Side-chain recognition between a minibinder and a histidine kinase

The starting design was an 89-residue minibinder that lay with its first helix and second strand against a site made mostly of strands on a histidine kinase from Acidaminococcus. The target sequence may represent a single domain of that protein. All structures and binding outcomes described here were predicted by a model, and none was measured in an experiment.

Target sequence: MANAKAEAFKKFIESKDSGAFGVEEIPKDELHTVLFHSRLKAGNVEYPFIVTVDDSVFVTLRVLLDQAVVKGEKRAAVLEEMNRLNHTYKSFKHYVDQGGSMVLDACLIMPEKMEGSLIYNMLTMMMEHLEHVGDGIRKAAGIKTPEGPGLSIVK

Starting design: SSERRRLIADVPVPPDRYDMAELNVLAVISTGQENARAAGDPDADDLDFSIERRDGVLRATFDASPQLLGEIIEGAEQIFDDVTFEVEN

This is the structural model for those sequences.
Amino acid sequence: MANAKAEAFKKFIESKDSGAFGVEEIPKDELHTVLFHSRLKAGNVEYPFIVTVDDSVFVTLRVLLDQAVVKGEKRAAVLEEMNRLNHTYKSFKHYVDQGGSMVLDACLIMPEKMEGSLIYNMLTMMMEHLEHVGDGIRKAAGIKTPEGPGLSIVK
Amino acid sequence: SSERRRLIADVPVPPDRYDMAELNVLAVISTGQENARAAGDPDADDLDFSIERRDGVLRATFDASPQLLGEIIEGAEQIFDDVTFEVEN
């Protein structure tokens, strides 16, 4: 039930870094959506992310910064920092979802042929961005950046 | 080789929010596996799961150890307001 762009991306991943992604094909979906999921490391923090590939012209990259951490009085400060970042940087969309999770999105227009290198280039840019601004976002939310070897140690 | 069970989780999802719910489920799984591993579950990484989009609902189905399923339930309840669960014997 995969779409042609998702099949091409599977092949790209297999040749570039076999096993780098978990792949979930959504059954009975009108857009034949496929989720490619993994973790990315920026500084000492690992972030879960998905790349969503479907029949639309879009490829969405979505990085979860932290789950359910933006509550109550911190919300205004977090939204103000996110607005500042969204205004400052061309490609990135920061937001808080309804459950208080902090998210970073990027969206590529890829109407016909899969360009796996564009996805990887955007992932690299997202990692560099999070290395640069991640501490500021966590500070606005009142949460601490991990220090030392804990979260960056491979299992 | 521990006994596996099947858990079905139904997450109510507003229109256009399936992607975010899916990402949150994947994060719940990852955290749950880390917690189960830390608790000494030798089967923490032995998980089969699937995701299905239904009208207004994301259904996630898990086959895993009871320890991992407990972690997934706990994590999902923290993240999703109206998630419901069914455990098959």

On the binder's first helix, L23 sat among target F49, I50, R62 and L64, L26 rested against target H37, and S30 formed a hydrogen bond with target R39. The binder's second strand ran past target E24, I26 and P27, while I79, on its second helix, met target Q67. Each variant was made from the running best, initially this design, and compared with it. All edits refer to binder positions.

The first variant combined L23H, at the leucine lying among target F49, I50, R62 and L64, with E52D, at a strand residue touching target P27. Predicted binding was far weaker, and neither edit was kept. The model could not place the binder reliably, so no new contacts could be assigned. A polar imidazole probably suited the largely nonpolar patch poorly, although the two edits were not separated.

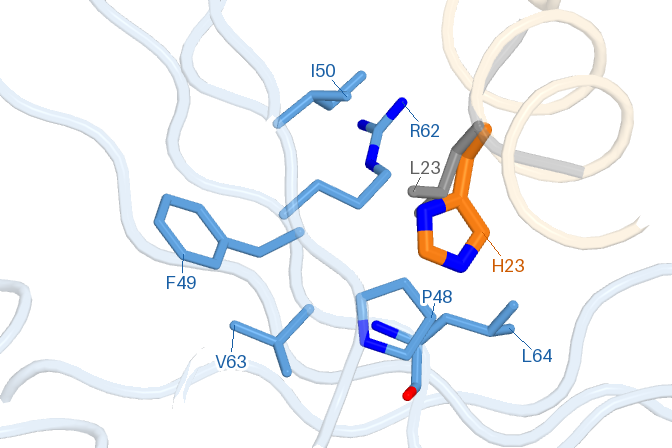
L23H is overlaid on the earlier pose near target F49, I50, R62 and L64, with the old side chain in gray, the new one in orange and target residues in blue. Throughout, dashed lines are the polar contacts of just the one model drawn; the description keeps to bonds found in a majority of the models.

E52D was next paired with L26P, which replaced the helical leucine resting against target H37. This variant was predicted to bind far worse and was set aside. It had no dependable pose. Proline was the likelier cause, since it lacks the backbone amide hydrogen that a helix uses, whereas aspartate merely shortened an acidic side chain.

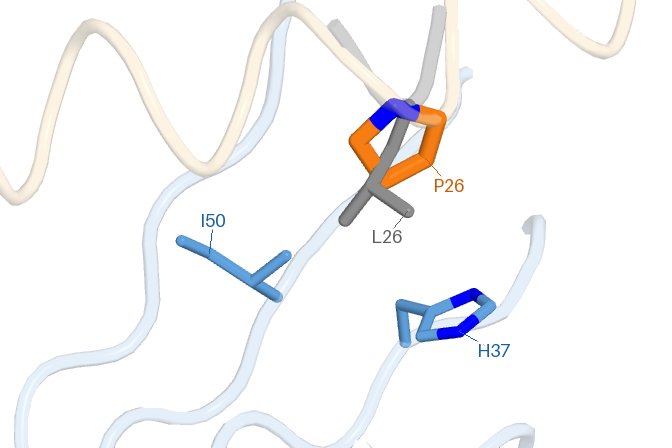
L26P is overlaid on the earlier pose beside target H37 and I50.

L26P was then made alone, changing only that neighbor of target H37. It was predicted to be strongly deleterious, and the starting design remained the running best. Again no reliable complex emerged. Proline was therefore sufficient for the loss without E52D, probably because it distorted the helix, removed the leucine's contact surface, or both.

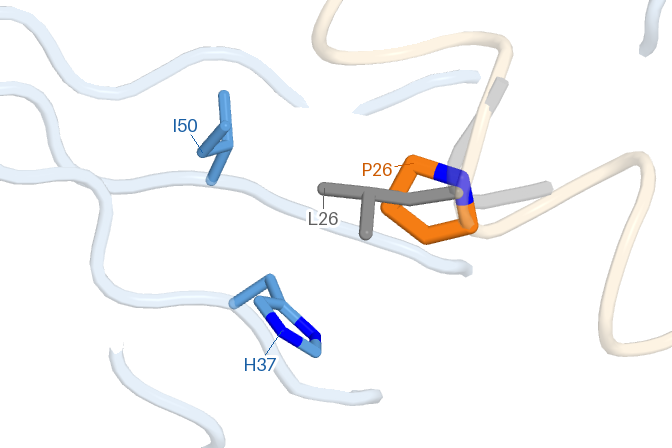
L26P is shown with target H37 and I50.

D19I changed an aspartate on the first helix that only grazed target I50, T52 and R62. Predicted binding was far stronger, and the variant became the running best. I19 settled against target L35 and the binder shifted. Binder Y18 gained contact with target L35 and a hydrogen bond to target E24, while binder M20, E22 and F49 lost touch with target D97, L35 and E24, respectively. A carboxylate is costly to strip of water beside leucine and isoleucine, so a hydrocarbon side chain probably matched this surface better.

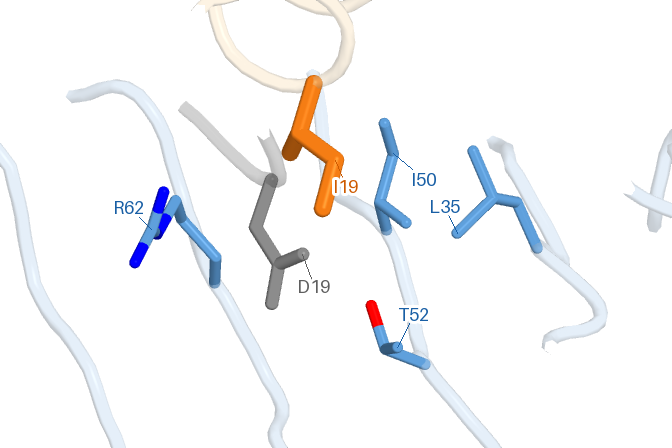
D19I is shown with target L35, I50, T52 and R62.

E52K and R53K altered adjacent residues of the second strand. In the shifted pose, E52 lightly brushed target E24, while R53 made a backbone hydrogen bond to that glutamate and leaned on target I26. The pair was predicted to be beneficial and was carried forward. K53 formed a salt bridge with target E24, K52 had no persistent partner, and binder Y18 lost its recently gained contacts. The salt bridge or the more positive charge near target E24 may have helped, but neither edit could be credited alone.

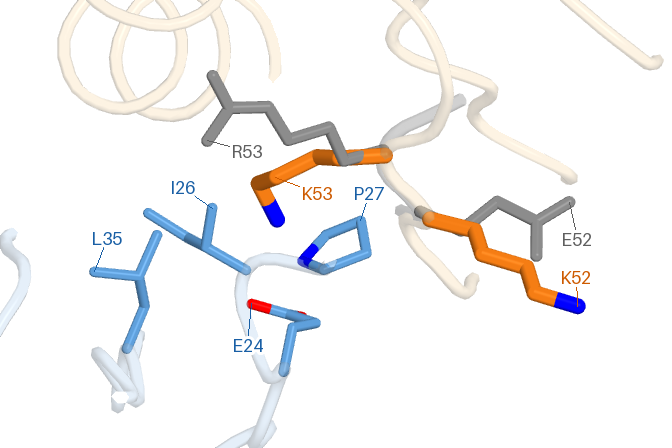
R53K and E52K are shown with target E24, I26, P27 and L35.

I19V shortened the isoleucine that now lay against target L35 and I50. The edit was predicted to be neutral, and I19 was retained. Valine reached the same target residues, which suggested that a branched nonpolar side chain mattered more here than its exact length.

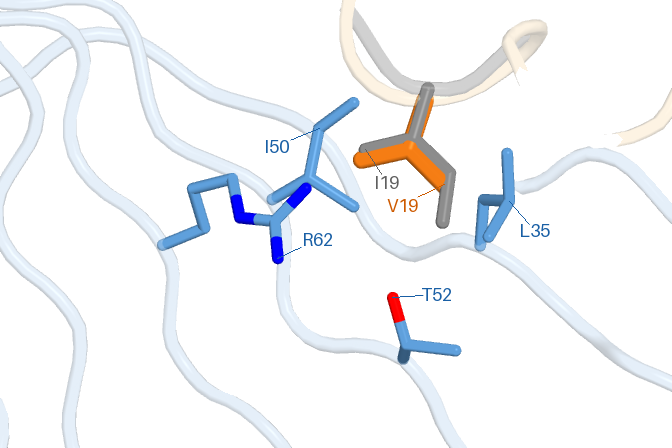
I19V is shown with target L35, I50, T52 and R62.

L23N replaced the leucine surrounded by target P48, F49, I50, R62 and L64. By the model, the variant was far less likely to bind, and it was dropped. Its position on the target was uncertain. Asparagine is close to leucine in shape but carries an amide that needs hydrogen-bond partners. This isolated edit, consistent with the earlier histidine variant, pointed to a need for nonpolar packing at binder position 23.

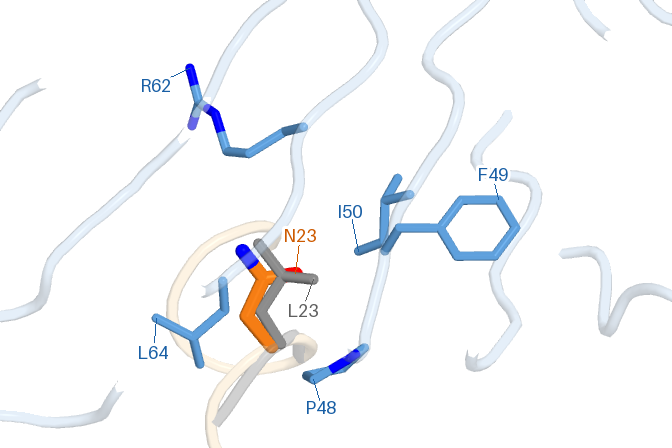
L23N is overlaid on the earlier pose among target P48, F49, I50, R62 and L64.

A27F and K53L were introduced together, at a helical alanine touching target Q67 and at the lysine paired with target E24. The variant was predicted to bind better and became the running best. F27 spread across target L64, D66 and Q67, and L53 lay against target E24 and I26. Elsewhere, binder Y18, E22 and I51 gained contact with target P27, L35 and E24, respectively. Binder M20 left target V103, E22 left target H37, and N24 lost its backbone hydrogen bond to target Q67. Broader packing plausibly outweighed the lost salt bridge and hydrogen bond, though each edit's share was unknown.

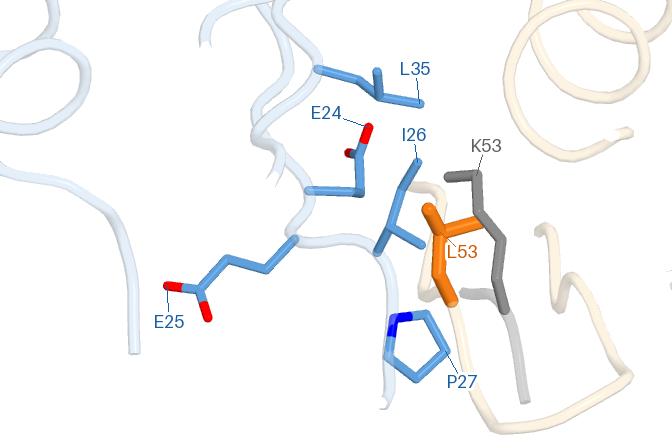
K53L is shown with target E24, E25, I26, P27 and L35.

F49L and L53F exchanged side chains along the second strand, where binder F49 touched target H37 and L53 touched target E24 and I26. Predicted binding was about the same, so the running best stood. L49 scarcely reached target H37, whereas F53 met target E24, P27 and L35. Binder E22 moved from target L35 to H37, and binder Y18 and I51 lost contact with target P27 and H37, respectively. Gains and losses may have cancelled, or both positions may simply have tolerated either hydrophobic residue.

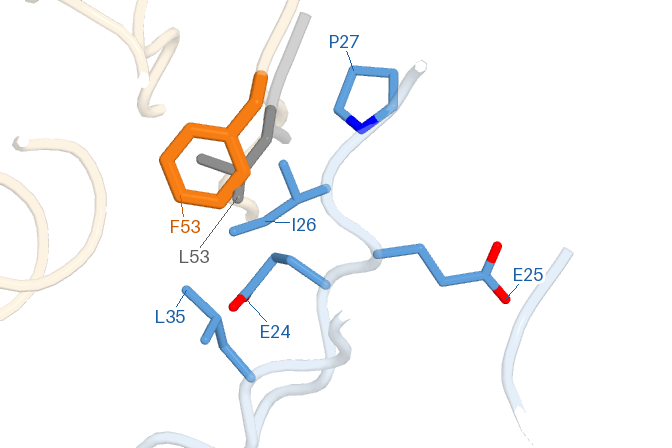
L53F is shown with target E24, E25, I26, P27 and L35.

L26H and F49Y changed two binder residues that both touched target H37, with L26 also reaching target P48. The combination was predicted to be strongly deleterious and was not adopted. The model found no trustworthy arrangement of the chains. Both edits added polar groups where hydrocarbon had met the target, which may have made burial costly, but their effects could not be told apart.

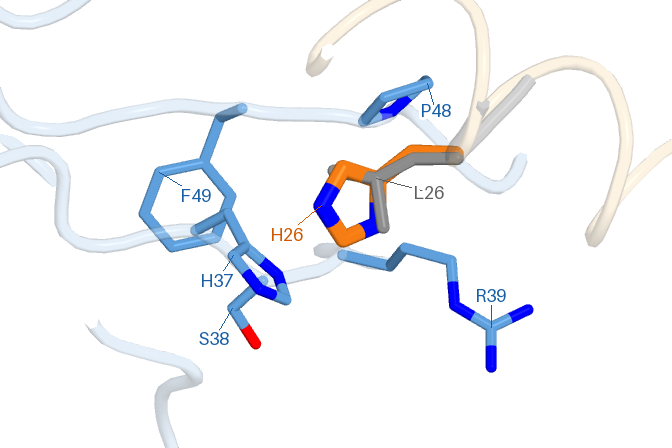
L26H is overlaid on the earlier pose near target H37, R39 and P48.

L26T was combined with L53H, replacing the leucine against target H37 and P48 and the leucine against target E24 and I26. Predicted binding was far weaker, and both leucines stayed. No contacts could be read with confidence. Threonine is shorter and more polar than leucine and less favorable in a helix. Every variant lacking L26 had fared badly, whereas position 53 had accommodated quite different residues, so L26T was the more probable cause, although L53H may have contributed.

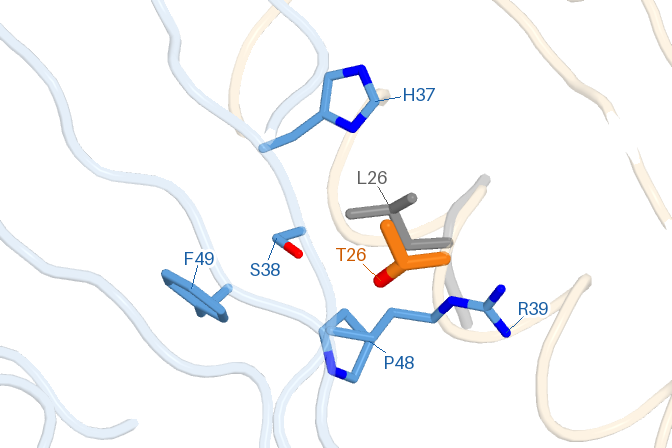
L26T is overlaid on the earlier pose near target H37, R39 and P48.

I29V trimmed a helical residue in glancing contact with target R39, and the accompanying D55A changed a loop aspartate that formed a salt bridge with target K28. The variant was predicted to bind far worse and was discarded. It could not be placed securely on the target. Loss of the charge pair was a plausible reason, but valine might also have weakened the helix or its packing within the binder.

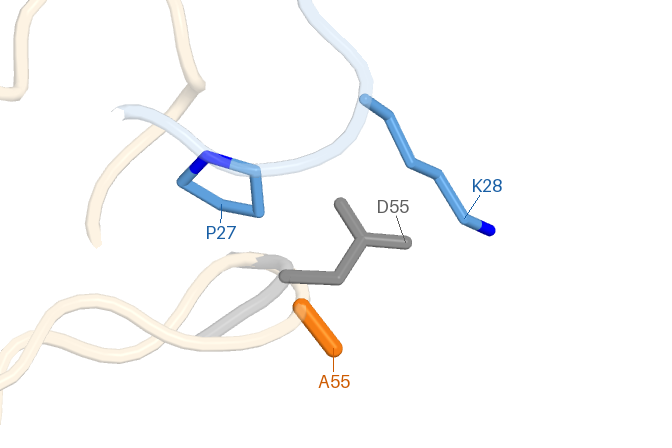
D55A is overlaid on the earlier pose beside target P27 and K28.

K52S replaced a strand lysine that had no lasting contact with the target. It was predicted to be neutral, and K52 was kept. Serine only skimmed target E24. A positive charge at this position thus appeared dispensable, at least in this background.

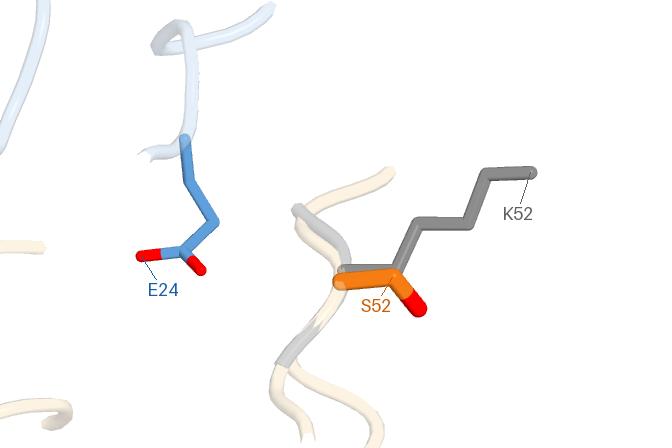
K52S is shown with target E24.

E22T changed a helical glutamate that lay against target L35 and I50, close to the like charge of target E24. Predicted binding was essentially unchanged, and the edit was not carried forward. T22 touched target H37 and I50, while binder F49 lost target H37 and binder I51 lost target E24. Any relief of charge repulsion may have been offset by the loss of those strand contacts.

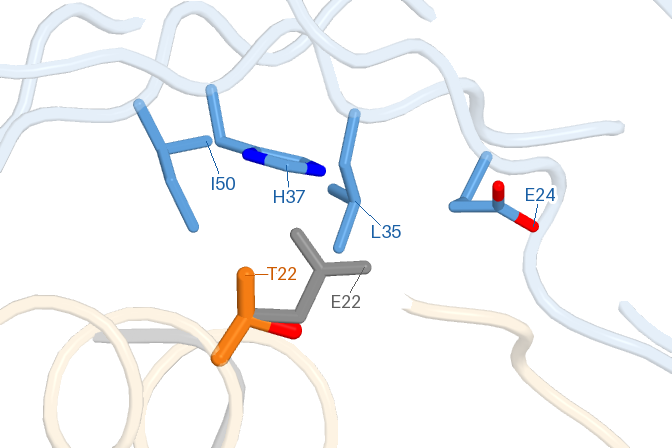
E22T is shown with target E24, L35, H37 and I50.

F27H and E34R both fell on the first helix, where F27 covered target L64, D66 and Q67 and E34 just reached target P146. By the model, the variant was about as likely to bind as the running best, which was retained. H27 kept target L64 and Q67 but not D66, and R34 rested against target P146. A smaller, more polar ring may have sufficed at position 27, or the arginine may have made up for a loss there.

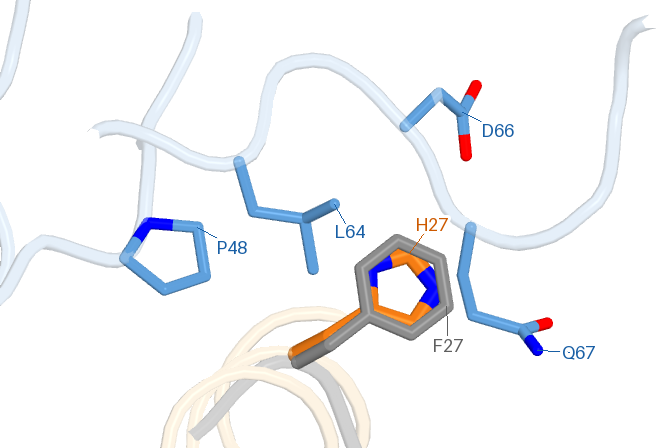
F27H is shown with target P48, L64, D66 and Q67.

I51Q and R54M altered the second strand, where I51 lay against target E24 and H37 and R54 made marginal contact with target P27. The pair was predicted to be strongly deleterious and was not kept. The model gave no reliable binding geometry. Because I51 was the more engaged residue, its replacement by a polar amide was the likelier cause, though no variant isolated it.

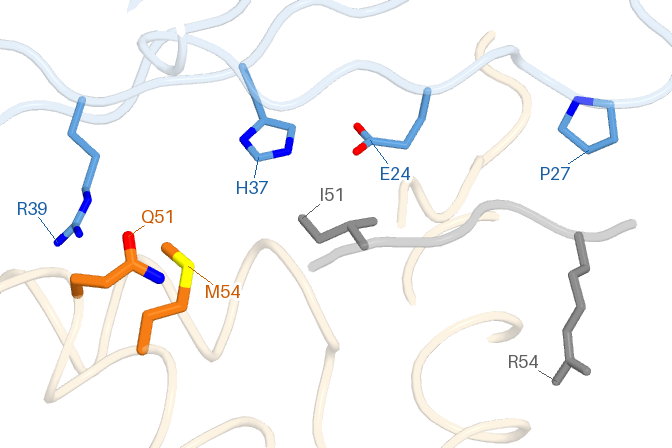
I51Q and R54M are overlaid on the earlier pose near target E24, P27, H37 and R39.

The best design overall was the variant that introduced A27F and K53L. It differed from the start by D19I, A27F, E52K and R53L, was predicted to bind far better, and had a confidently modelled interface.

Final design: SSERRRLIADVPVPPDRYIMAELNVLFVISTGQENARAAGDPDADDLDFSIKLRDGVLRATFDASPQLLGEIIEGAEQIFDDVTFEVEN

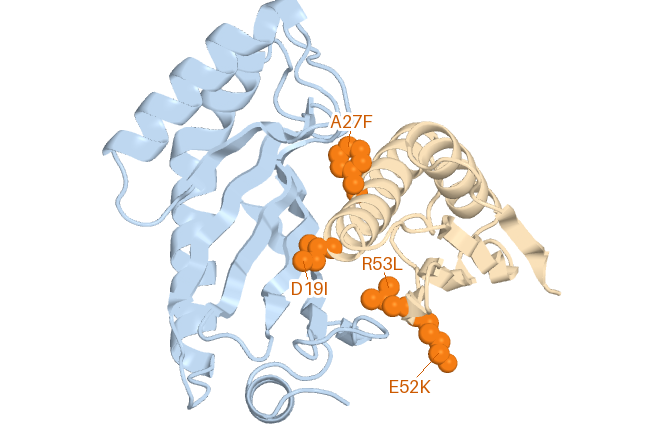
The whole final complex is shown with the target in pale blue, the binder in pale orange and the side chains that differ from the start as orange spheres.

Against this target, the predictions favored a helix presenting a nonpolar face to the target's strands. Binder L23 belonged against target P48, F49, I50, R62 and L64, and binder L26 against target H37 and P48. Position 19 was best served by isoleucine or valine near target L35. A ring at position 27, over target L64 and Q67, was also favored, though only tested alongside other edits. Farther along the helix, binder S30 made hydrogen bonds to target R39 and E46, and binder Q33 to target R39, but neither was varied.

Along the second strand, the predictions favored hydrophobic side chains at binder positions 49, 51 and 53, facing target H37, E24 and I26, followed by an aspartate at position 55 opposite target K28. These preferences rested on paired edits and were less certain. Binder positions 22 and 52 were more forgiving, accepting threonine and serine, respectively. The predictions argued most clearly against aspartate at position 19, a polar residue at 23 and proline at 26, and more tentatively against polar replacements at 26 or 51 and removal of the acid at 55.